# Changing an antibody Fv against a DUF1499 protein

The target is a DUF1499 domain-containing protein from Verrucomicrobiota.

Target sequence: MSQTLEPCPNSPNCVSSQSRDPSHQIQPVRFSIASEKAWNTWKELIQAQRNLVTFDADRFHLKATFATPIFRFKDQVTCLLDQESRIIHVRSASNLGYWDLGVNRRRIEHLRSAFDQEIKIQHAH

Starting antibody Fv: VH: QVQLVQSGAEVKKPGASVKVSCKASGYTFTDYFIHWVRQAPGQGLEWVGWIDPFINNTFYAQKFRGRVTMTRDTSISTAYMELSRLRSDDTAVYYCARGLKEDPAELFAYWGRGTLVTVSS VL: QAVLTQPPSVSGAPGQRVTISCTGSSSNNFGYVSVHWYQQLPGTAPKLLIYGDNIRPSGVPDRFSGSKSGTSASLAITGLQAEDEADYYCQSIDHSLRAHVFGGGTQLTVL

This is the structural model for those sequences.
């Protein structure tokens, strides 16, 4: 349970870095810095998001919920830190509905891009 | 200050292809989807599809799958829609549109002025 | 088989109030989706008028308002002016079609 994220359902409103199905697949967050620093950076980026409703994290696991008044449903982000592989596994899924307008994939891609930029700025000099 | 500037009118024969451009300014181009919506003369609005310019991901309404291709060039903040195997009932004004910051994918807050595509023999 | 149904036309005199309805189907009851409204003046691109059922973007006069109940949404225009003469479209998403869907449009005439 601590080593895997919940699988994506068959609906198109879920992406996961642990999925082998190309329609759900997304890249994990990879890093070469110390895992604690990477994890703290990732948590801070998620906590800065505008539509965040709930956020709950420990040393290896993270769960965040996003919502907008207009969509009427919530998106849940769950993450798992793999210290040995230097990877943060990610899953983003809508709790209701069927089609998510591409929002779950876009959220994770934006967050991963922001993480990579933050880490690269720290290493550029 | 958000502007979507579209290419000029096109006249095409049946069976040809057309490529319409939409140049964005006044915002970070990759932060928002670009939608394409068409309107045949005297008719209502019809959604064609969208492109997410950040990851180059596209989604097309079922009616247009196999005939439409949406692309972008992030270096010049420009989205494109290409429609192939044109028919006379493809005659329409083709709009590009962008959503709001709060809801970038669900609605159409900013619109180009439209590009008339006329398909006639 | 239109997903969203609007009356083809409505009319009113200057200063009066009109409403334009937008009705979903039994398979699209608006319970999970918001309804948005657009104004299209003759010869121009559509303009976002109301979003999220009842929210007015900046620059839209407060005489325009939206509401939604059950499978029906409504655009209300008070204090009608000549420049309100336009076509009005409702729009939402349809989860089963995986599409943005529009109403057929309503032509408003100011008499």
């Amino acid at each position: 349970m601590s080593q895997t994220l919940e699988p994506c359902p068959n609906s198109p409103n879920c992406v996961s870095s642990q999925s082998r199905d190309p329609s759900h697949q997304i890249q994990p967050v990879r890093f070469s810095i110390a895992s604690e620093k990477a994890w703290n950076t990732w948590k801070e980026l998620i906590q800065a998001q505008r539509n965040l409703v709930t956020f709950d994290a420990d040393r290896f696991h993270l769960k965040a919920t996003f919502a907008t008044p207009i969509f009427r449903f919530k998106d849940q982000v769950t993450c798992l830190l793999d210290q040995e592989s230097r990877i943060i596994h990610v899953r983003s899924a809508s709790n209701l509905g069927y089609w998510d307008l591409g929002v779950n994939r876009r959220r994770i891609e934006h967050l991963r891009s922001a993480f990579d930029q933050e880490i690269k700025i720290q290493h550029a000099h | 200050q958000v502007q979507l500037v579209q290419s000029g009118a096109e006249v095409k024969k049946p069976g040809a292809s057309v490529k319409v451009s939409c140049k964005a300014s006044g915002y970070t181009f990759t932060d928002y989807f670009i939608h394409w919506v068409r309107q045949a003369p005297g008719q209502g609005l019809e959604w064609v599809g969208w492109i997410d310019p950040f990851i180059n991901n596209t989604f097309y309404a079922q009616k247009f799958r196999g005939r439409v291709t949406m692309t972008r060039d992030t270096s010049i903040s420009t989205a494109y829609m290409e429609l192939s195997r044109l028919r006379s009932d493809d005659t329409a004004v083709y709009y590009c549109a962008r959503g709001l910051k709060e809801d970038p994918a669900e609605l159409f807050a900013y619109w180009g002025r439209g590009t008339l595509v006329t398909v006639s023999s | 088989q239109a997903v969203l149904t609007q009356p083809p036309s409505v009319s009113g005199a200057p200063g009066q109030r009109v409403t334009i309805s937008c009705t979903g189907s039994s398979s699209n009851n608006f319970g999970y989706v918001s309804v948005h409204w657009y104004q299209q003046l003759p010869g121009t691109a559509p303009k976002l008028l109301i979003y999220g059922d009842n929210i007015r973007p900046s620059g839209v006069p407060d005489r325009f308002s939206g509401s939604k109940s059950g499978t029906s949404a409504s655009l209300a225009i008070t204090g009608l002016q000549a420049e309100d003469e336009a076509d009005y479209y409702c729009q939402s998403i349809d989860h089963s079609l995986r599409a943005h869907v529009f109403g057929g449009g309503t032509q408003l005439t100011v008499l």

The target's site combines a helix bearing R105, R106, E109 and H110 with loops bearing hydrophobic I70, F71, W99 and L101. Numbering runs sequentially along each chain, with antibody residues marked heavy or light.

Every structure and binding outcome here is computed rather than measured. Each design is built on, and compared with, the best so far, called the incumbent.

## Heavy D31N and heavy E106D

Q: Heavy D31 in CDR-H1 hydrogen-bonds through its backbone to target R106, and heavy E106 in CDR-H3 rests against target F71 and L101. How do D31N and E106D affect binding?

A: Unfavourably: predicted binding suffers, and the incumbent stays. The antibody cannot be placed reliably, so contacts cannot show which change is responsible.

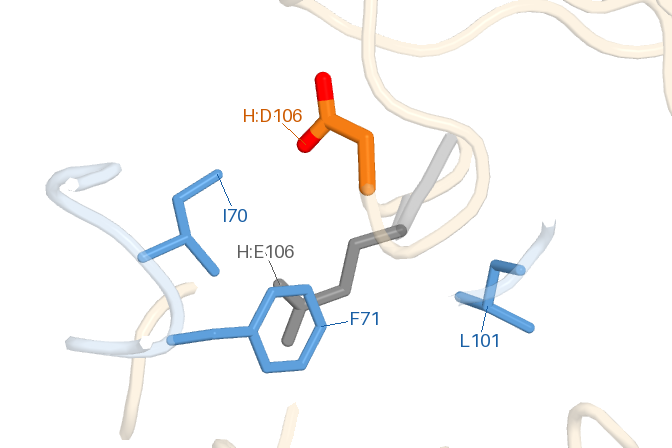
Heavy E106D near target I70, F71 and L101, with the old side chain gray, the new one orange and target residues blue. Each close-up shows one of several predicted models, with close polar atoms joined by dashes; the text follows the consensus of the predictions, so the two can differ.

## Light R98P

Q: Light R98 in CDR-L3 touches target P12, Y98 and W99. Would the antibody hold on more firmly with R98P?

A: Yes, the predicted hold is firmer, and the change is kept. Proline touches only target W99, while heavy F54 gains contact with target R106. A compact, uncharged ring may suit the tryptophan better than a flexible arginine.

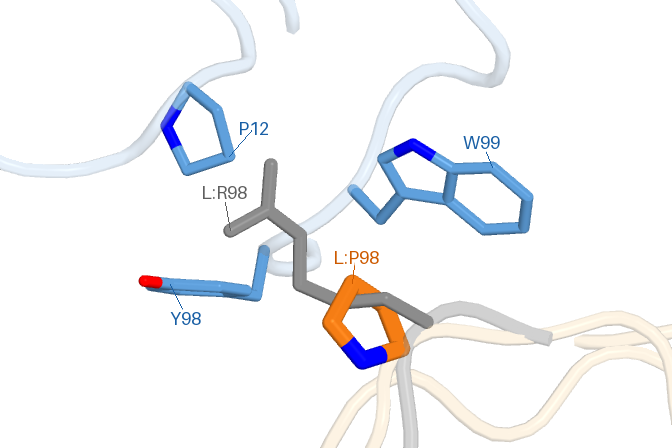
Light R98P beside target P12, Y98 and W99.

## Heavy D52G

Q: Heavy D52 in CDR-H2 lies against target R106 and forms a salt bridge with it. Is binding worse or better with D52G?

A: Far worse, by prediction, so the incumbent stands. No dependable pose emerges, but glycine cannot form the bridge, which probably deprives the arginine of an important partner.

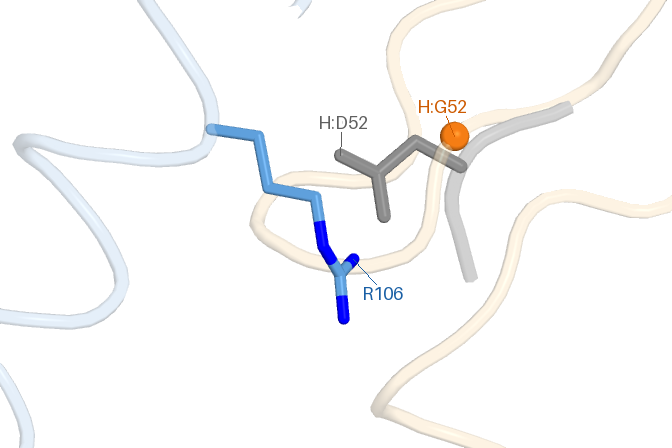
Heavy D52G, laid onto the earlier design's pose, beside target R106.

## Heavy F33Y

Q: Heavy F33 in CDR-H1 leans on target R106. Does F33Y make the antibody bind better?

A: Yes, predicted binding rises sharply, and this design becomes the incumbent. Tyrosine keeps the target R106 contact, touches target L101 and hydrogen-bonds to its backbone. Light H100 also reaches that leucine, while heavy F54 leaves the arginine. The added hydroxyl likely anchors the target loop without sacrificing the ring's packing.

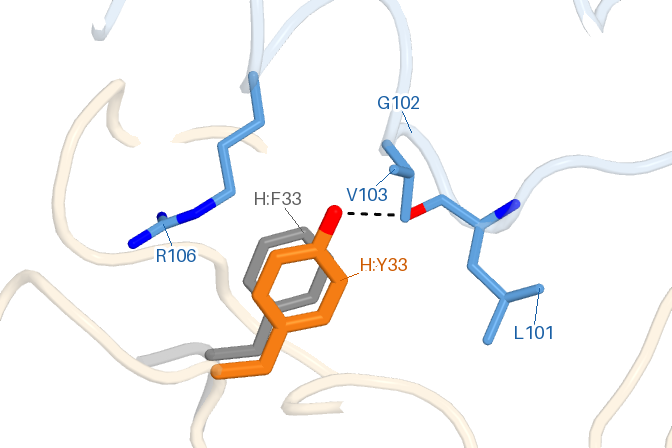
Heavy F33Y with target L101, G102, V103 and R106.

## Heavy F54K

Q: Heavy F54 in CDR-H2 sits against target E109 and H110. What is the likely effect of F54K?

A: A large predicted loss, so phenylalanine stays. The variant's placement is uncertain. Although lysine could in principle pair with the glutamate, this helix surface seems to prefer a broad nonpolar ring.

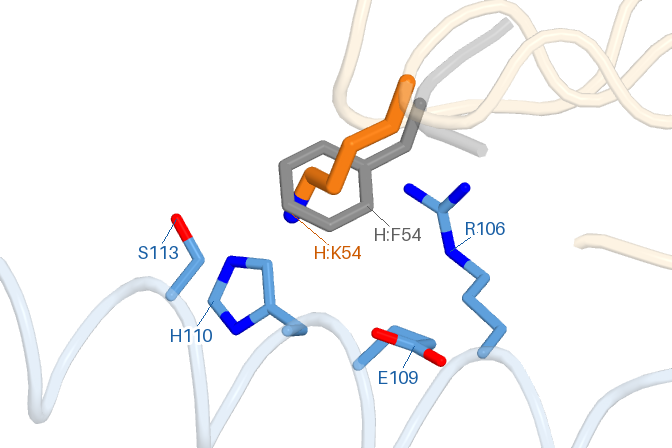
Heavy F54K, laid onto the earlier design's pose, near target R106, E109, H110 and S113.

## Heavy K101D and heavy E106D

Q: In CDR-H3, heavy K101 touches the similarly charged target R50, and heavy E106 touches target F71. With K101D and E106D, does binding match, exceed or fall short of the incumbent's?

A: Predicted binding roughly matches it, and neither change is kept. Heavy D101 only grazes target R50, and heavy D106 meets target L101. Relief from repulsion may be offset by lost packing, though the two changes cannot be separated here.

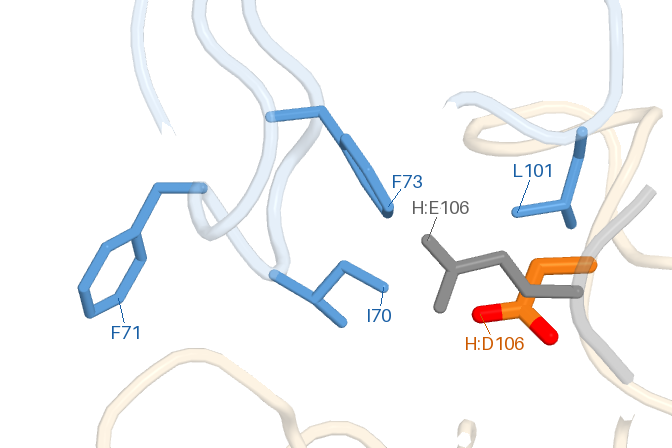
Heavy E106D with target I70, F71, F73 and L101.

## Light V33Q

Q: Light V33 in CDR-L1 just brushes target R72. How does V33Q affect binding?

A: Predicted binding is essentially unaltered, and valine stays. Glutamine merely skims target F73, so neither side chain appears to contribute much.

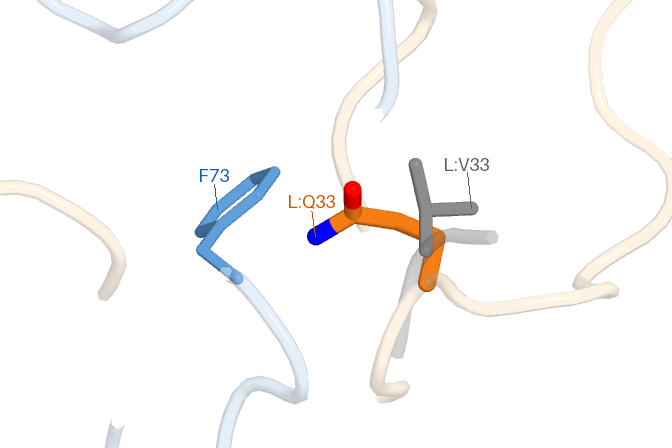
Light V33Q near target F73.

## Heavy W50L and heavy A105G

Q: Heavy W50 in CDR-H2 contacts target W99 and L101, and heavy A105 in CDR-H3 meets the same leucine. Would W50L and A105G give a firmer hold?

A: Yes, the modelled hold is firmer, and both carry forward. Heavy L50 keeps target W99, while heavy G105 hardly reaches target L101. Heavy F59 gains target L101 and G102, heavy I55 gains target R106, and light I93 loses target W99. Smaller residues may let their neighbours settle closer, but neither change can be credited alone.

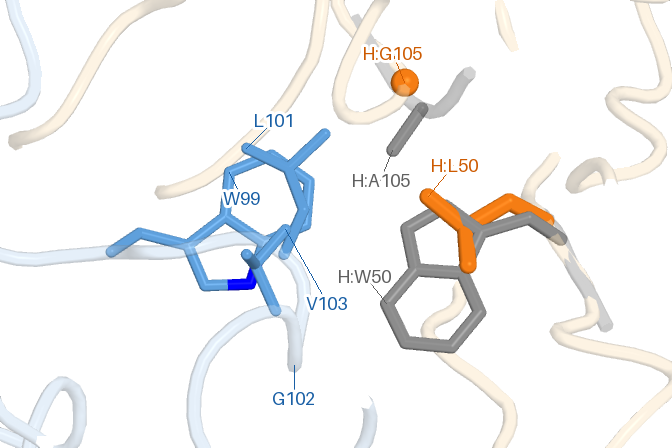
Heavy W50L and A105G with target W99, L101, G102 and V103.

## Heavy I55W and light S34G

Q: Heavy I55 in CDR-H2 lies along target R105, R106 and E109, and light S34 in CDR-L1 hydrogen-bonds to the backbone of target I70. Is binding worse or better with I55W and S34G?

A: It is predicted to be far worse, and both are dropped. With no trustworthy pose, the cause is open: tryptophan may crowd the helix, and glycine lacks serine's bonding hydroxyl.

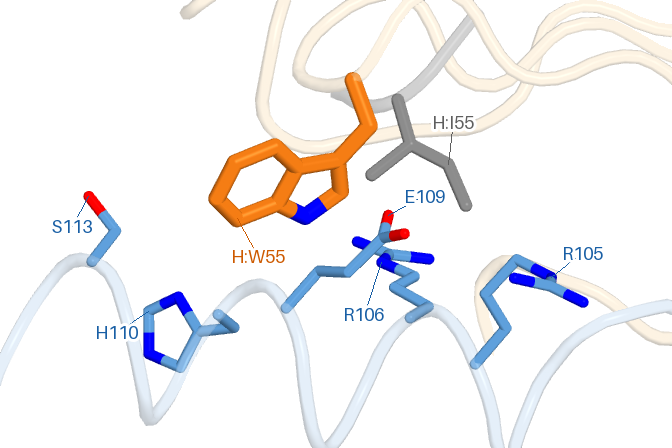
Heavy I55W near target R105, R106, E109, H110 and S113.

## Light H95I

Q: Light H95 in CDR-L3 touches target F73, G97, Y98 and W99, hydrogen-bonding to the backbone of Y98 and W99. Does H95I improve binding?

A: No, predicted binding falls, so histidine remains. Isoleucine keeps only target G97 and Y98. Elsewhere, light I93 regains target W99 and light I55 loses target I70. The likely cost is the hydrogen bonding, which a hydrocarbon side chain cannot supply.

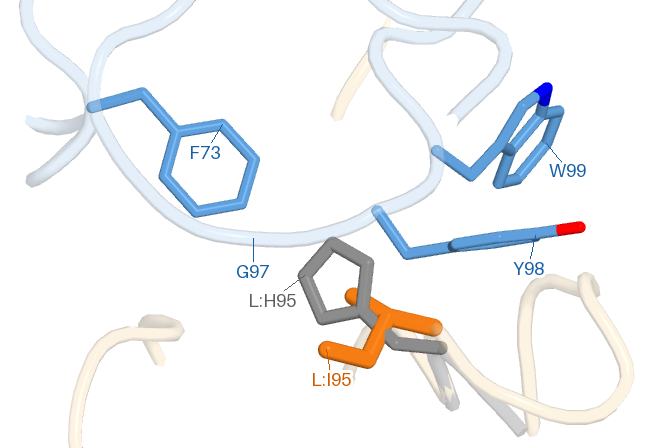
Light H95I with target F73, G97, Y98 and W99.

## Heavy P104L and light Y32D

Q: Heavy P104 in CDR-H3 rests on target F71, and light Y32 in CDR-L1 on target L96. What is the likely effect of P104L and Y32D?

A: No real difference is predicted, and the incumbent stays. The new leucine meets target V103, the aspartate grazes target F73 and G97, and heavy D103 loses target F71. Gains and losses may cancel.

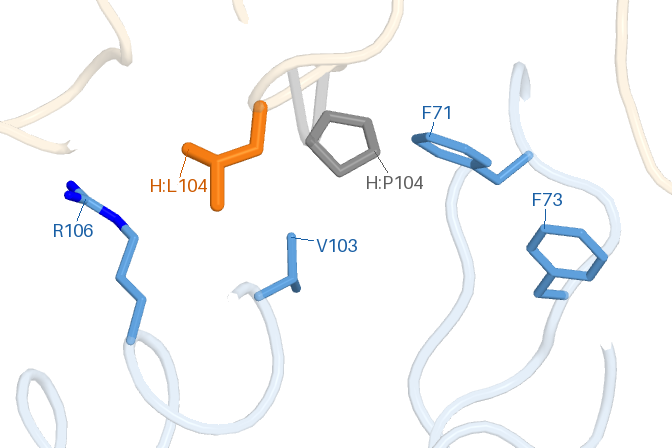
Heavy P104L with target F71, F73, V103 and R106.

## Heavy F54N and heavy E106D

Q: Heavy F54 still contacts target E109 and H110, and heavy E106 contacts target F71. Does a design with F54N and E106D match, exceed or fall short of the incumbent?

A: Its predicted binding falls far short, and it is set aside without a reliable pose. Losing the ring is the likelier cause, since heavy F54K also fares badly and heavy E106D appears in a neutral pair.

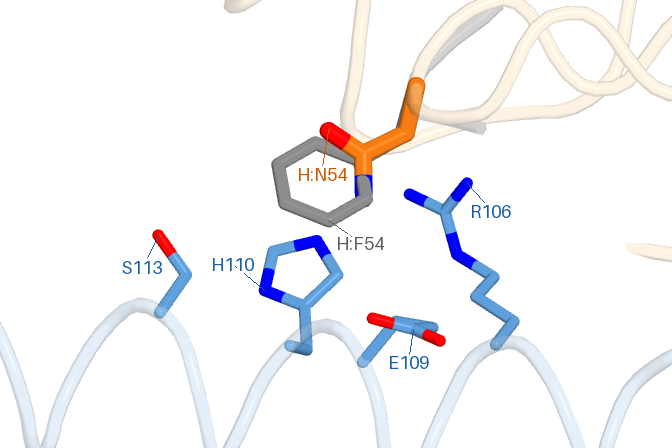
Heavy F54N, laid onto the earlier design's pose, near target R106, E109, H110 and S113.

## Light G31D

Q: Light G31 in CDR-L1 scarcely reaches target R72. What does G31D do to binding?

A: The computed effect is neutral, and glycine stays. Aspartate makes no lasting target contact, which probably explains why its charge brings no benefit.

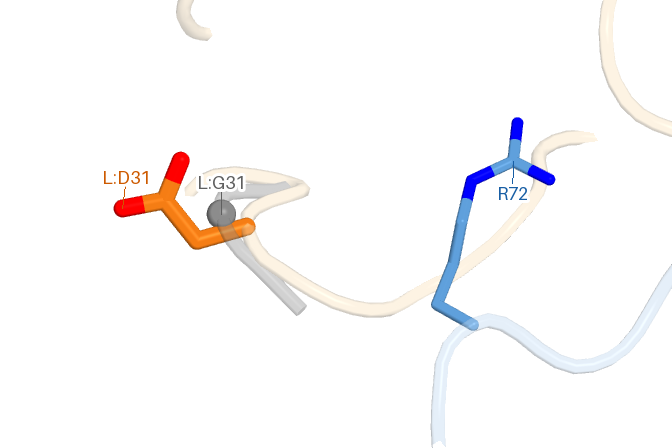
Light G31D with target R72.

## Heavy Y33W and heavy F59M

Q: Heavy Y33 touches target L101 and R106 and hydrogen-bonds to the leucine's backbone. Heavy F59 in CDR-H2 covers target W99, L101 and G102. Would Y33W and F59M tighten the hold?

A: No, the predicted hold is far weaker, and neither is kept. Tryptophan retains the hydrogen bond and target R106 but packs against target V103 instead of L101, while methionine loses target G102. Heavy D103 and P104 leave target F71, heavy D103 replaces light I55 at target I70, and light I93 gains target W99. Altered ring shapes may disturb the wider fit, though either change could be responsible.

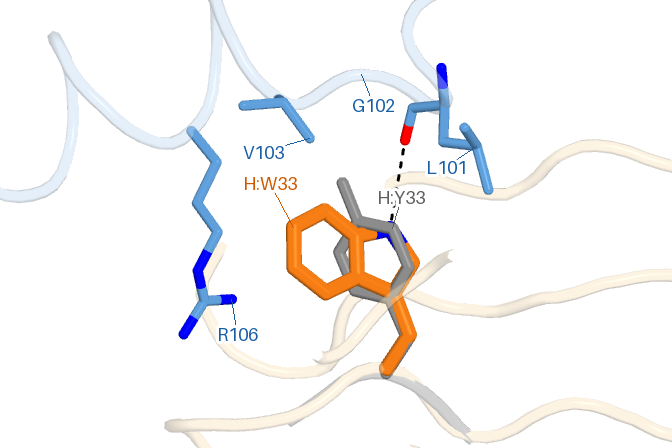
Heavy Y33W with target L101, G102, V103 and R106.

## Heavy K101R

Q: Heavy K101 holds its positive charge against target R50. Is binding worse or better with K101R?

A: Neither: predicted binding is about the same, and lysine stays. Arginine preserves both the contact and the like-charge pairing, so presumably little differs.

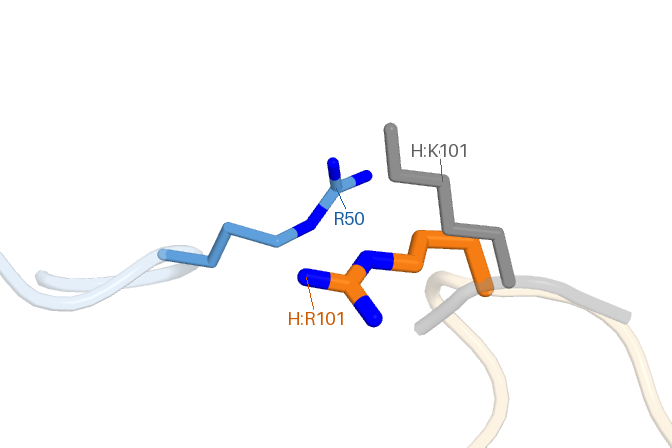
Heavy K101R beside target R50.

## The final design and what this target wants

The best design carries light R98P and heavy F33Y, W50L and A105G. It is predicted to bind far better than the start, with a confidently modelled interface.

Final sequence: VH: QVQLVQSGAEVKKPGASVKVSCKASGYTFTDYYIHWVRQAPGQGLEWVGLIDPFINNTFYAQKFRGRVTMTRDTSISTAYMELSRLRSDDTAVYYCARGLKEDPGELFAYWGRGTLVTVSS VL: QAVLTQPPSVSGAPGQRVTISCTGSSSNNFGYVSVHWYQQLPGTAPKLLIYGDNIRPSGVPDRFSGSKSGTSASLAITGLQAEDEADYYCQSIDHSLPAHVFGGGTQLTVL

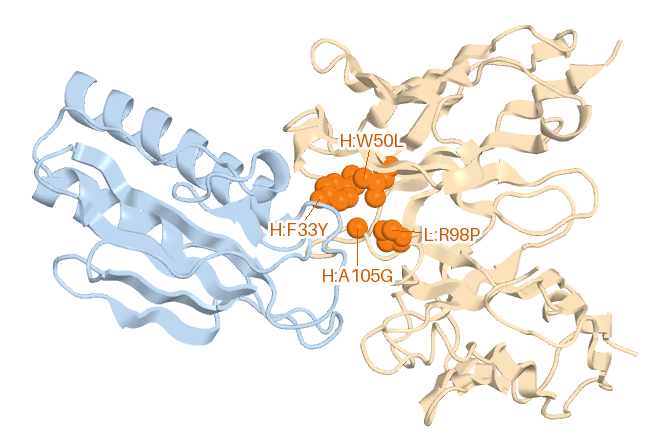
The final complex, with the target pale blue, the antibody pale orange and side chains that differ from the start as orange spheres.

At the target helix, the predictions favour an aspartate at heavy 52 to pair with target R106 and a phenylalanine at heavy 54 against target E109 and H110. At the neighbouring loop, they favour rings that both pack and hydrogen-bond to backbone: heavy Y33 at target L101, and light H95 at target Y98 and W99. Compact residues suit this loop too, namely light P98 and, as a pair, heavy L50 and G105.

The predictions argue against removing the salt bridge, putting lysine or asparagine at heavy 54, or giving up hydrogen bonds at light 95. Tryptophan at heavy 33 or 55 looks risky, though each is tested only alongside another change. The changes tried near target R50 and R72 offer no predicted gain.